# Nanobody side chains against an Imm10 family immunity protein

The target is an Imm10 family immunity protein from an unclassified Streptomyces.

Target sequence: MSESRQWEVRTVTSSPNVPDDCFVVGISEDTEGSERYFIFQSRLSAPSAQARRLEMDSYCTVTESGDVNYGGLENVVITPASITLYFNEEAVEELSLSGRRVTLGLAPEVDVPLLVSGLRKVLFYGNAEKHPRFHDPFEEG

Starting nanobody, numbered sequentially along the chain: QLQLVESGGGLVQAGGSMRLSCAASRNIDGFVVGWHRQAPGKQRELVAKILLADTYYADSVKGRFTISRDNTKNTVYLQMNSLKVEDTAVYYCAARLKAFSGEYWGQGTQVTVSS

Predicted structure:
């Protein structure tokens, strides 16, 4: 089990990092990020012309394998007990995932509102063509 | 459970060059990886760091040192050119994730620059 592992999120972080001009949302099975995780990261500032040329004008996804992908989520579905991430084929390859769909449990102590608000901020950064469809249980549909 | 091992240190004459390596036990491309140094009797200081494509250098080494990574080898390098006696220190590799509290350090490698 080396890629898109079915595991339980126990830690959620969501914060700006002003010195590095980024906004970072992390979900992990432990508090240190020493095991399995996804990190979603964007800049705080708008994408520059250079960022667009380098294809760095969207959020990026980082996994515990160290792989990085920009803008590869197609859909995100959050329930009170789970998060499901739907990745495009490029992201599956670049992130070394076992498949396009990754479903993770959310431990009872997880702050789901924080997760939702963080993801809506980071995943909708920059290039609108890369923004995923987003569904959460707290919005009327 | 990230282990970092530094190598490449040793004795070098002033004006010379040396390359340090930081080998990680797993892929660290998503980590902020930094080289720090501690000279005798001084506080440890950040020398250079890399995150994805972004790099930072302390003013004291700018133009002389280059940090880079080899994505295929889980290794981050510090190329040190035009070395000065004041560059003498133990050099440490450190890696951290901005999203979480994990911070990992190697055991250090000695760099000694002789005049």
């Amino acid at each position: 089990m080396s890629e898109s592992r079915q595991w339980e999120v126990r830690t959620v972080t969501s914060s700006p990092n002003v010195p590095d001009d980024c906004f970072v949302v992390g979900i992990s099975e432990d508090t240190e990020g020493s095991e399995r995780y996804f990190i979603f990261q964007s800049r705080l500032s708008a994408p520059s012309a250079q960022a667009r040329r380098l294809e760095m004008d969207s959020y990026c996804t980082v996994t515990e394998s160290g792989d990085v992908n920009y803008g590869g989520l197609e859909n995100v579905v959050i329930t009170p007990a789970s998060i499901t991430l739907y990745f495009n084929e490029e992201a599956v390859e670049e992130l070394s995932l076992s498949g396009r769909r990754v479903t993770l449990g959310l431990a009872p102590e997880v702050d789901v509102p924080l997760l939702v608000s963080g993801l809506r901020k980071v995943l909708f950064y920059g290039n609108a063509e890369k923004h995923p469809r987003f569904h959460d249980p707290f919005e009327e549909g | 459970q990230l282990q970092l091992v530094e190598s490449g240190g040793g004795l070098v004459q002033a004006g010379g060059s040396m390359r340090l390596s930081c080998a990680a036990s797993r892929n660290i491309d998503g980590f902020v990886v930094g080289w720090h140094r501690q000279a005798p009797g001084k506080q440890r200081e950040l020398v250079a760091k890399i995150l994805l494509a972004d790099t930072y250098y302390a003013d004291s080494v700018k133009g002389r040192f280059t940090i880079s990574r080899d994505n295929t080898k889980n290794t981050v390098y510090l190329q040190m050119n035009s070395l000065k006696v004041e560059d003498t220190a133990v050099y440490y590799c450190a890696a951290r994730l901005k999203a979480f509290s994990g911070e990992y350090w190697g055991q250090g490698t000695q760099v000694t620059v002789s005049s």

All structures and binding effects here are computed and would need experiments to confirm them.

## CDR3 and its neighbors

Problem: What does K98N in the nanobody's CDR3 do?

Solution: Predicted binding is greatly improved, making this the baseline. Lysine's salt bridge to target D20 gives way to hydrogen bonds with target N17 and D20, and packing extends from target C22 to V24. A short amide apparently fits better than a long, charged chain.

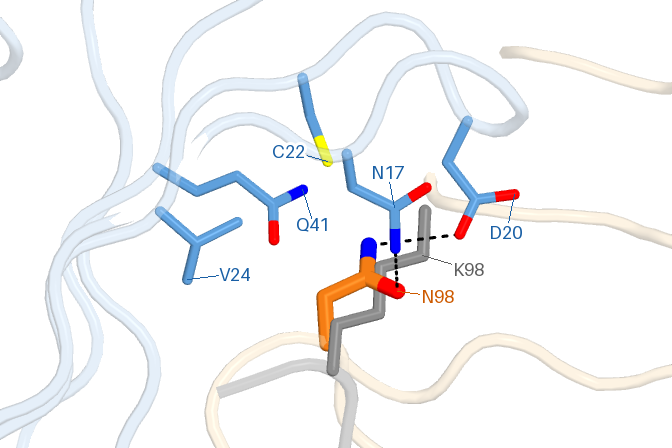
K98N near target N17, D20, C22 and V24, with the old side chain gray, the new orange and target residues blue. Dashes in these pictures mark polar contacts in a single prediction; the text goes by what most predictions agree on, which may be fewer bonds.

Problem: How does F100H, also in CDR3, fare?

Solution: It is computed to be strongly unfavorable. Phenylalanine lies against target G26, S28, E32, G33, Y37 and I39, whereas the histidine variant cannot be placed reliably. A smaller, more polar ring probably covers this surface poorly.

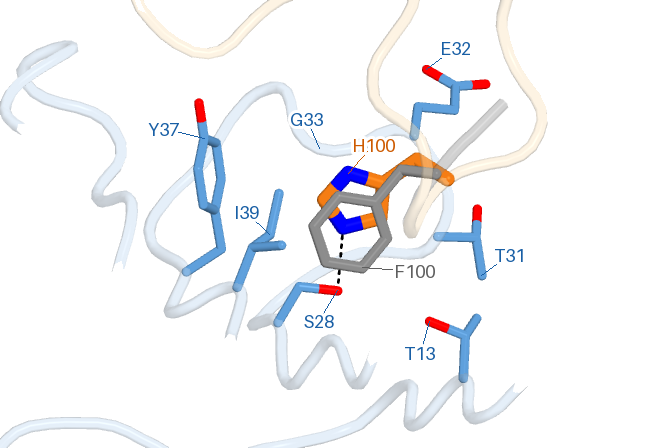
F100H beside target S28, E32, Y37 and I39.

Problem: What about F100T/S101L?

Solution: Predicted binding is sharply reduced, and the binding geometry is uncertain. Binder S101 only grazes target T31 and E32, so losing the neighboring ring is the likelier cause, although this round cannot separate the substitutions.

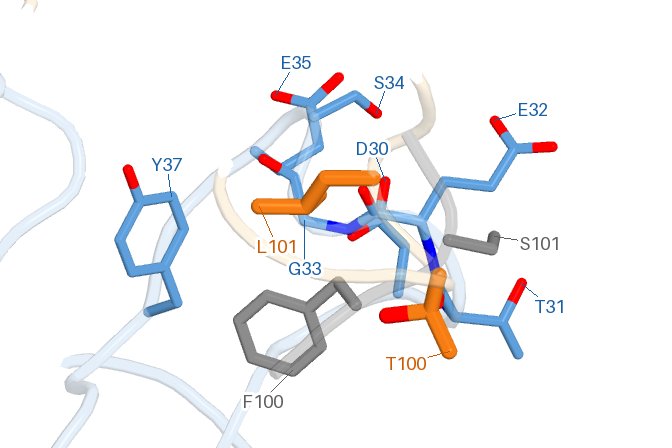
F100T/S101L overlaid on the baseline pose, near target T31, E32 and Y37.

Problem: What follows from V32Y/N98R/F100L, spanning CDR1 and CDR3?

Solution: The combination is computed to be highly unfavorable and yields no dependable complex. Binder V32 merely brushes target D20. Replacing both the amide at 98 and the ring at 100 plausibly matters more.

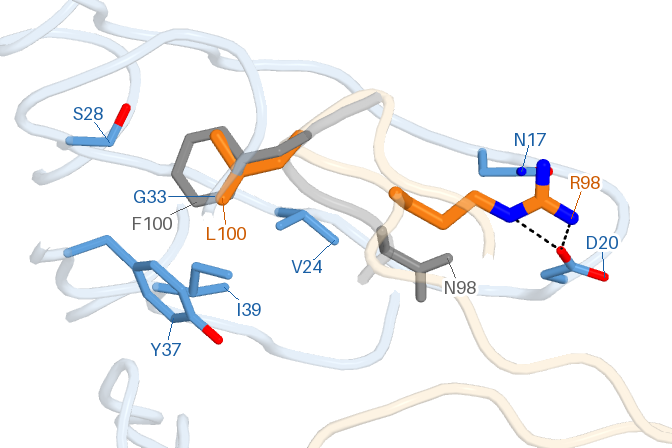
N98R/F100L with target N17, D20, Y37 and I39.

Problem: How does L52K/R96H/S101G, across CDR2 and CDR3, compare?

Solution: Predicted binding is greatly reduced, with no clear placement. In the baseline, binder R96 forms a salt bridge with target D20, which a shorter, mostly neutral histidine is unlikely to preserve. Lysine may also be uncomfortable near target V68 and Y70.

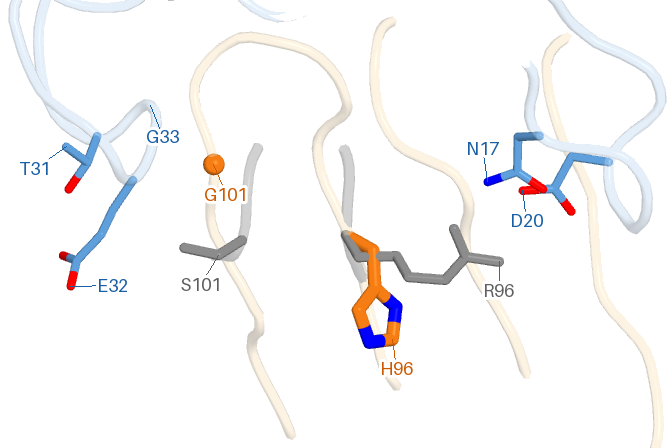
R96H/S101G overlaid on the baseline pose, near target D20, T31 and E32.

Problem: What is the effect of G30A/N98D, in CDR1 and CDR3?

Solution: The pair is computed to be strongly unfavorable, leaving the pose unresolved. Binder G30 has only faint contacts. Aspartate at 98 is the natural suspect, since it lacks the amide's hydrogen-bond donor and would bring negative charge beside target D20.

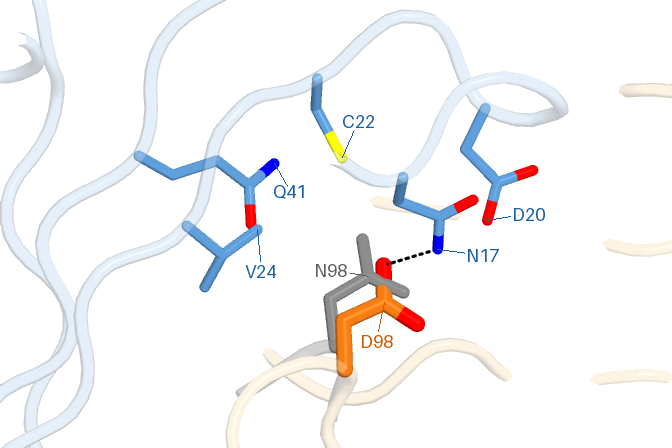
N98D near target N17, D20 and C22.

Problem: Where does N27S/N98T/F100Y, in the same loops, lead?

Solution: Predicted binding is much reduced, and no trustworthy arrangement emerges. Binder N27 hydrogen-bonds to target D67 and the G66 backbone. Shorter side chains at 27 and 98 may miss their partners, while tyrosine adds a hydroxyl to accommodate.

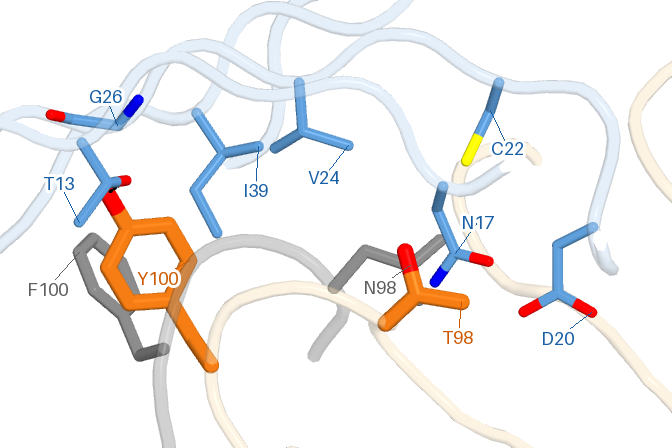
N98T/F100Y with target N17, D20, G26 and I39.

Problem: What happens with N27H/A99L/F100N?

Solution: This set is computed to be very unfavorable. Binder L99 packs against target T13, Y37 and I39, but N100 finds no lasting partner. Binder H27 keeps the hydrogen bond to target D67 and loses that to G66. Leucine's packing seemingly cannot offset these losses.

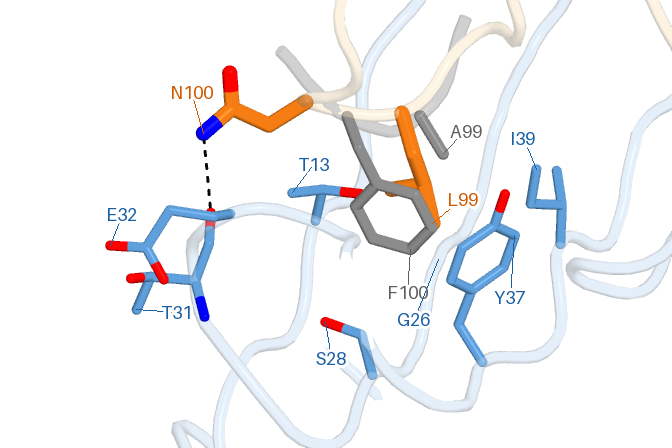
A99L/F100N beside target T13, S28, Y37 and I39.

## Around the three loops

Problem: How does D29E/F31L/L97D, in CDR1 and CDR3, perform?

Solution: Predicted binding is essentially unchanged, so the baseline still carries only K98N. Binder E29 reaches target V68, while position 31 remains peripheral. Position 97 loses target Y37 but keeps I39, and binder N98 gains a hydrogen bond to target Q41. Gains and losses may cancel.

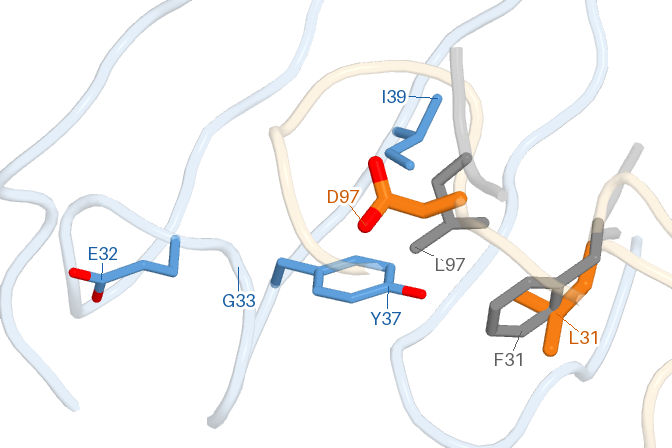
F31L/L97D near target Y37 and I39.

Problem: What does D29E/A53I, in CDR1 and CDR2, do?

Solution: Predicted binding is improved, and both substitutions enter the baseline. Alanine scarcely reaches target M56, whereas isoleucine rests against M56 and the target's helical Q50, A51 and L54. Binder E29 again meets target V68. Covering the largely nonpolar helical patch probably helps, though neither substitution is tested alone.

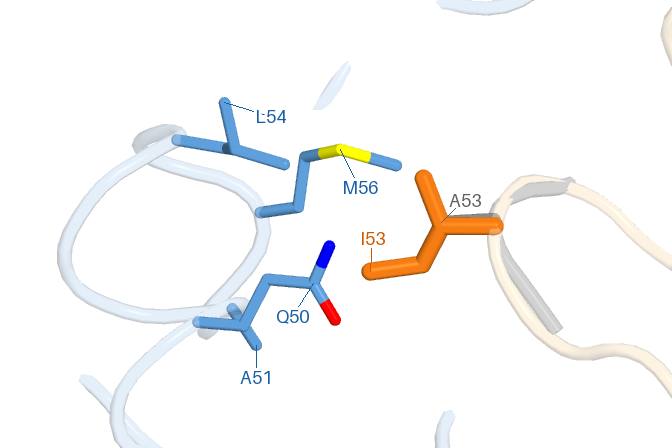
A53I with target Q50, A51, L54 and M56.

Problem: What comes of E29R/A99M/S101P?

Solution: The trio is computed to be favorable and becomes the baseline. Position 99 loses its backbone hydrogen bond to target T13, but methionine spreads across target strand residues T11, T13, G26, I27, S28 and I39. Binder F100 gives up target G26 and I39 and gains T31.

Binder R29 retains target V68 despite the charge reversal, and P101 makes little contact. Broader packing is a plausible explanation, although proline might also stiffen the loop.

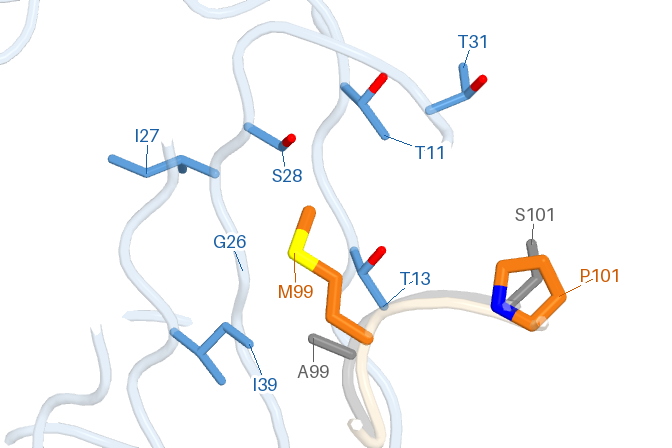
A99M/S101P near target T11, T13, S28, T31 and I39.

Problem: How does F31Y/L52G/M99F compare?

Solution: Predicted binding is reduced. Glycine at 52 abandons target V68, and phenylalanine at 99 misses target T11 and I27, perhaps because a rigid ring follows the surface less well than methionine. Binder position 31 has no persistent contact either way.

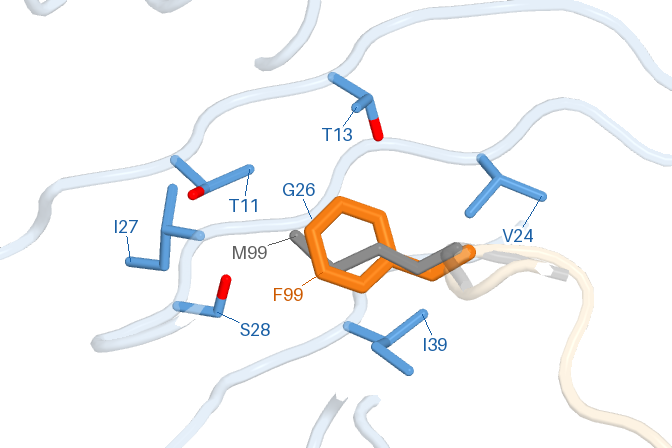
M99F beside target T11, T13, I27 and I39.

Problem: What does G30A do alone?

Solution: It is computed to be about neutral and is not kept, although the methyl group meets target V62. This tolerance points to N98D as the trouble in G30A/N98D, with the caveat that the baselines differ.

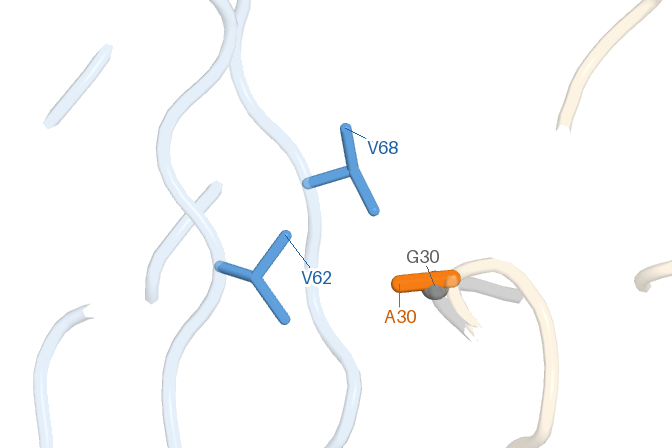
G30A near target V62 and V68.

Problem: And P101E, in CDR3?

Solution: Predicted binding is effectively unchanged, and proline stays. Proline only skims target T31, and glutamate holds no contact, suggesting that neither contact nor rigidity matters much here.

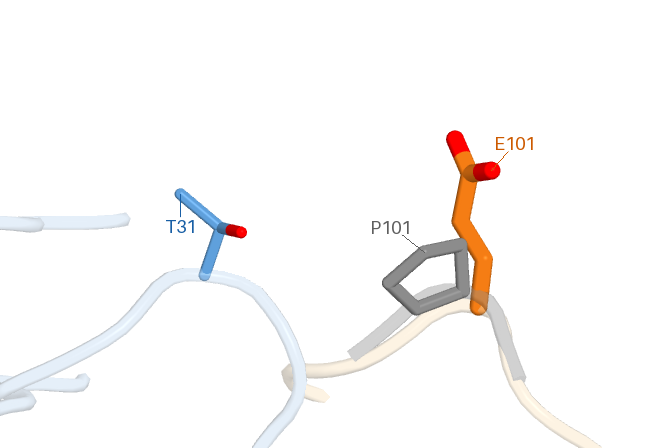
P101E beside target T31.

Problem: What results from L52F/I53L/R96M?

Solution: This round is computed to be unfavorable. Binder F52 adds target C60 and L53 keeps the same partners, but M96 loses the salt bridge to target D20. Binder K49 also loses its hydrogen bond to the target's P19 backbone. These polar losses probably outweigh the added packing.

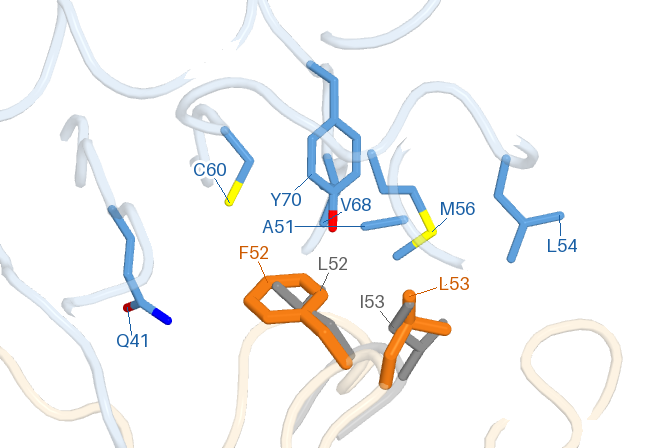
L52F/I53L with target L54, M56, C60 and V68.

## The whole interface

The best design carries D29R/A53I/K98N/A99M/S101P, with a confidently modelled interface and greatly improved predicted binding over the start.

Its sequence: QLQLVESGGGLVQAGGSMRLSCAASRNIRGFVVGWHRQAPGKQRELVAKILLIDTYYADSVKGRFTISRDNTKNTVYLQMNSLKVEDTAVYYCAARLNMFPGEYWGQGTQVTVSS

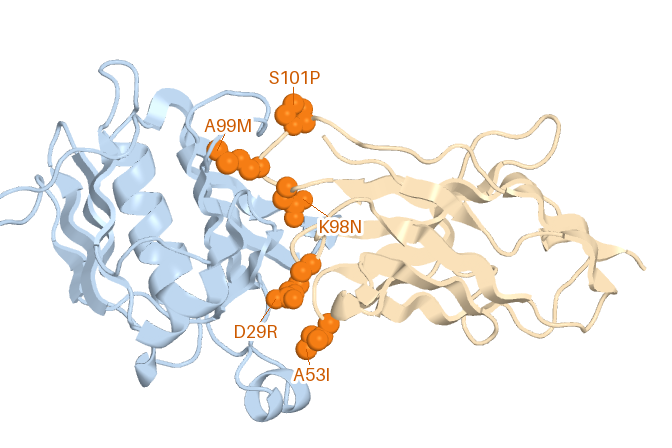
The whole complex, with the target pale blue, the binder pale orange and side chains differing from the start as orange spheres.

The predictions favor a polar cluster around target D20: asparagine at binder position 98 for hydrogen bonds, with K49 and R96 supplying salt bridges. Over the target's strands they favor phenylalanine at 100 and flexible methionine at 99. They also favor a branched hydrophobe at 53 against the helical patch, with binder L52 covering target V68 and binder N27 bonding to target G66 and D67.

Binder positions 29, 30 and 101 appear more tolerant. The predictions argue against replacing F100, placing an acid or a long basic chain at 98, or removing the charge at 96, although much of that evidence comes from combined substitutions.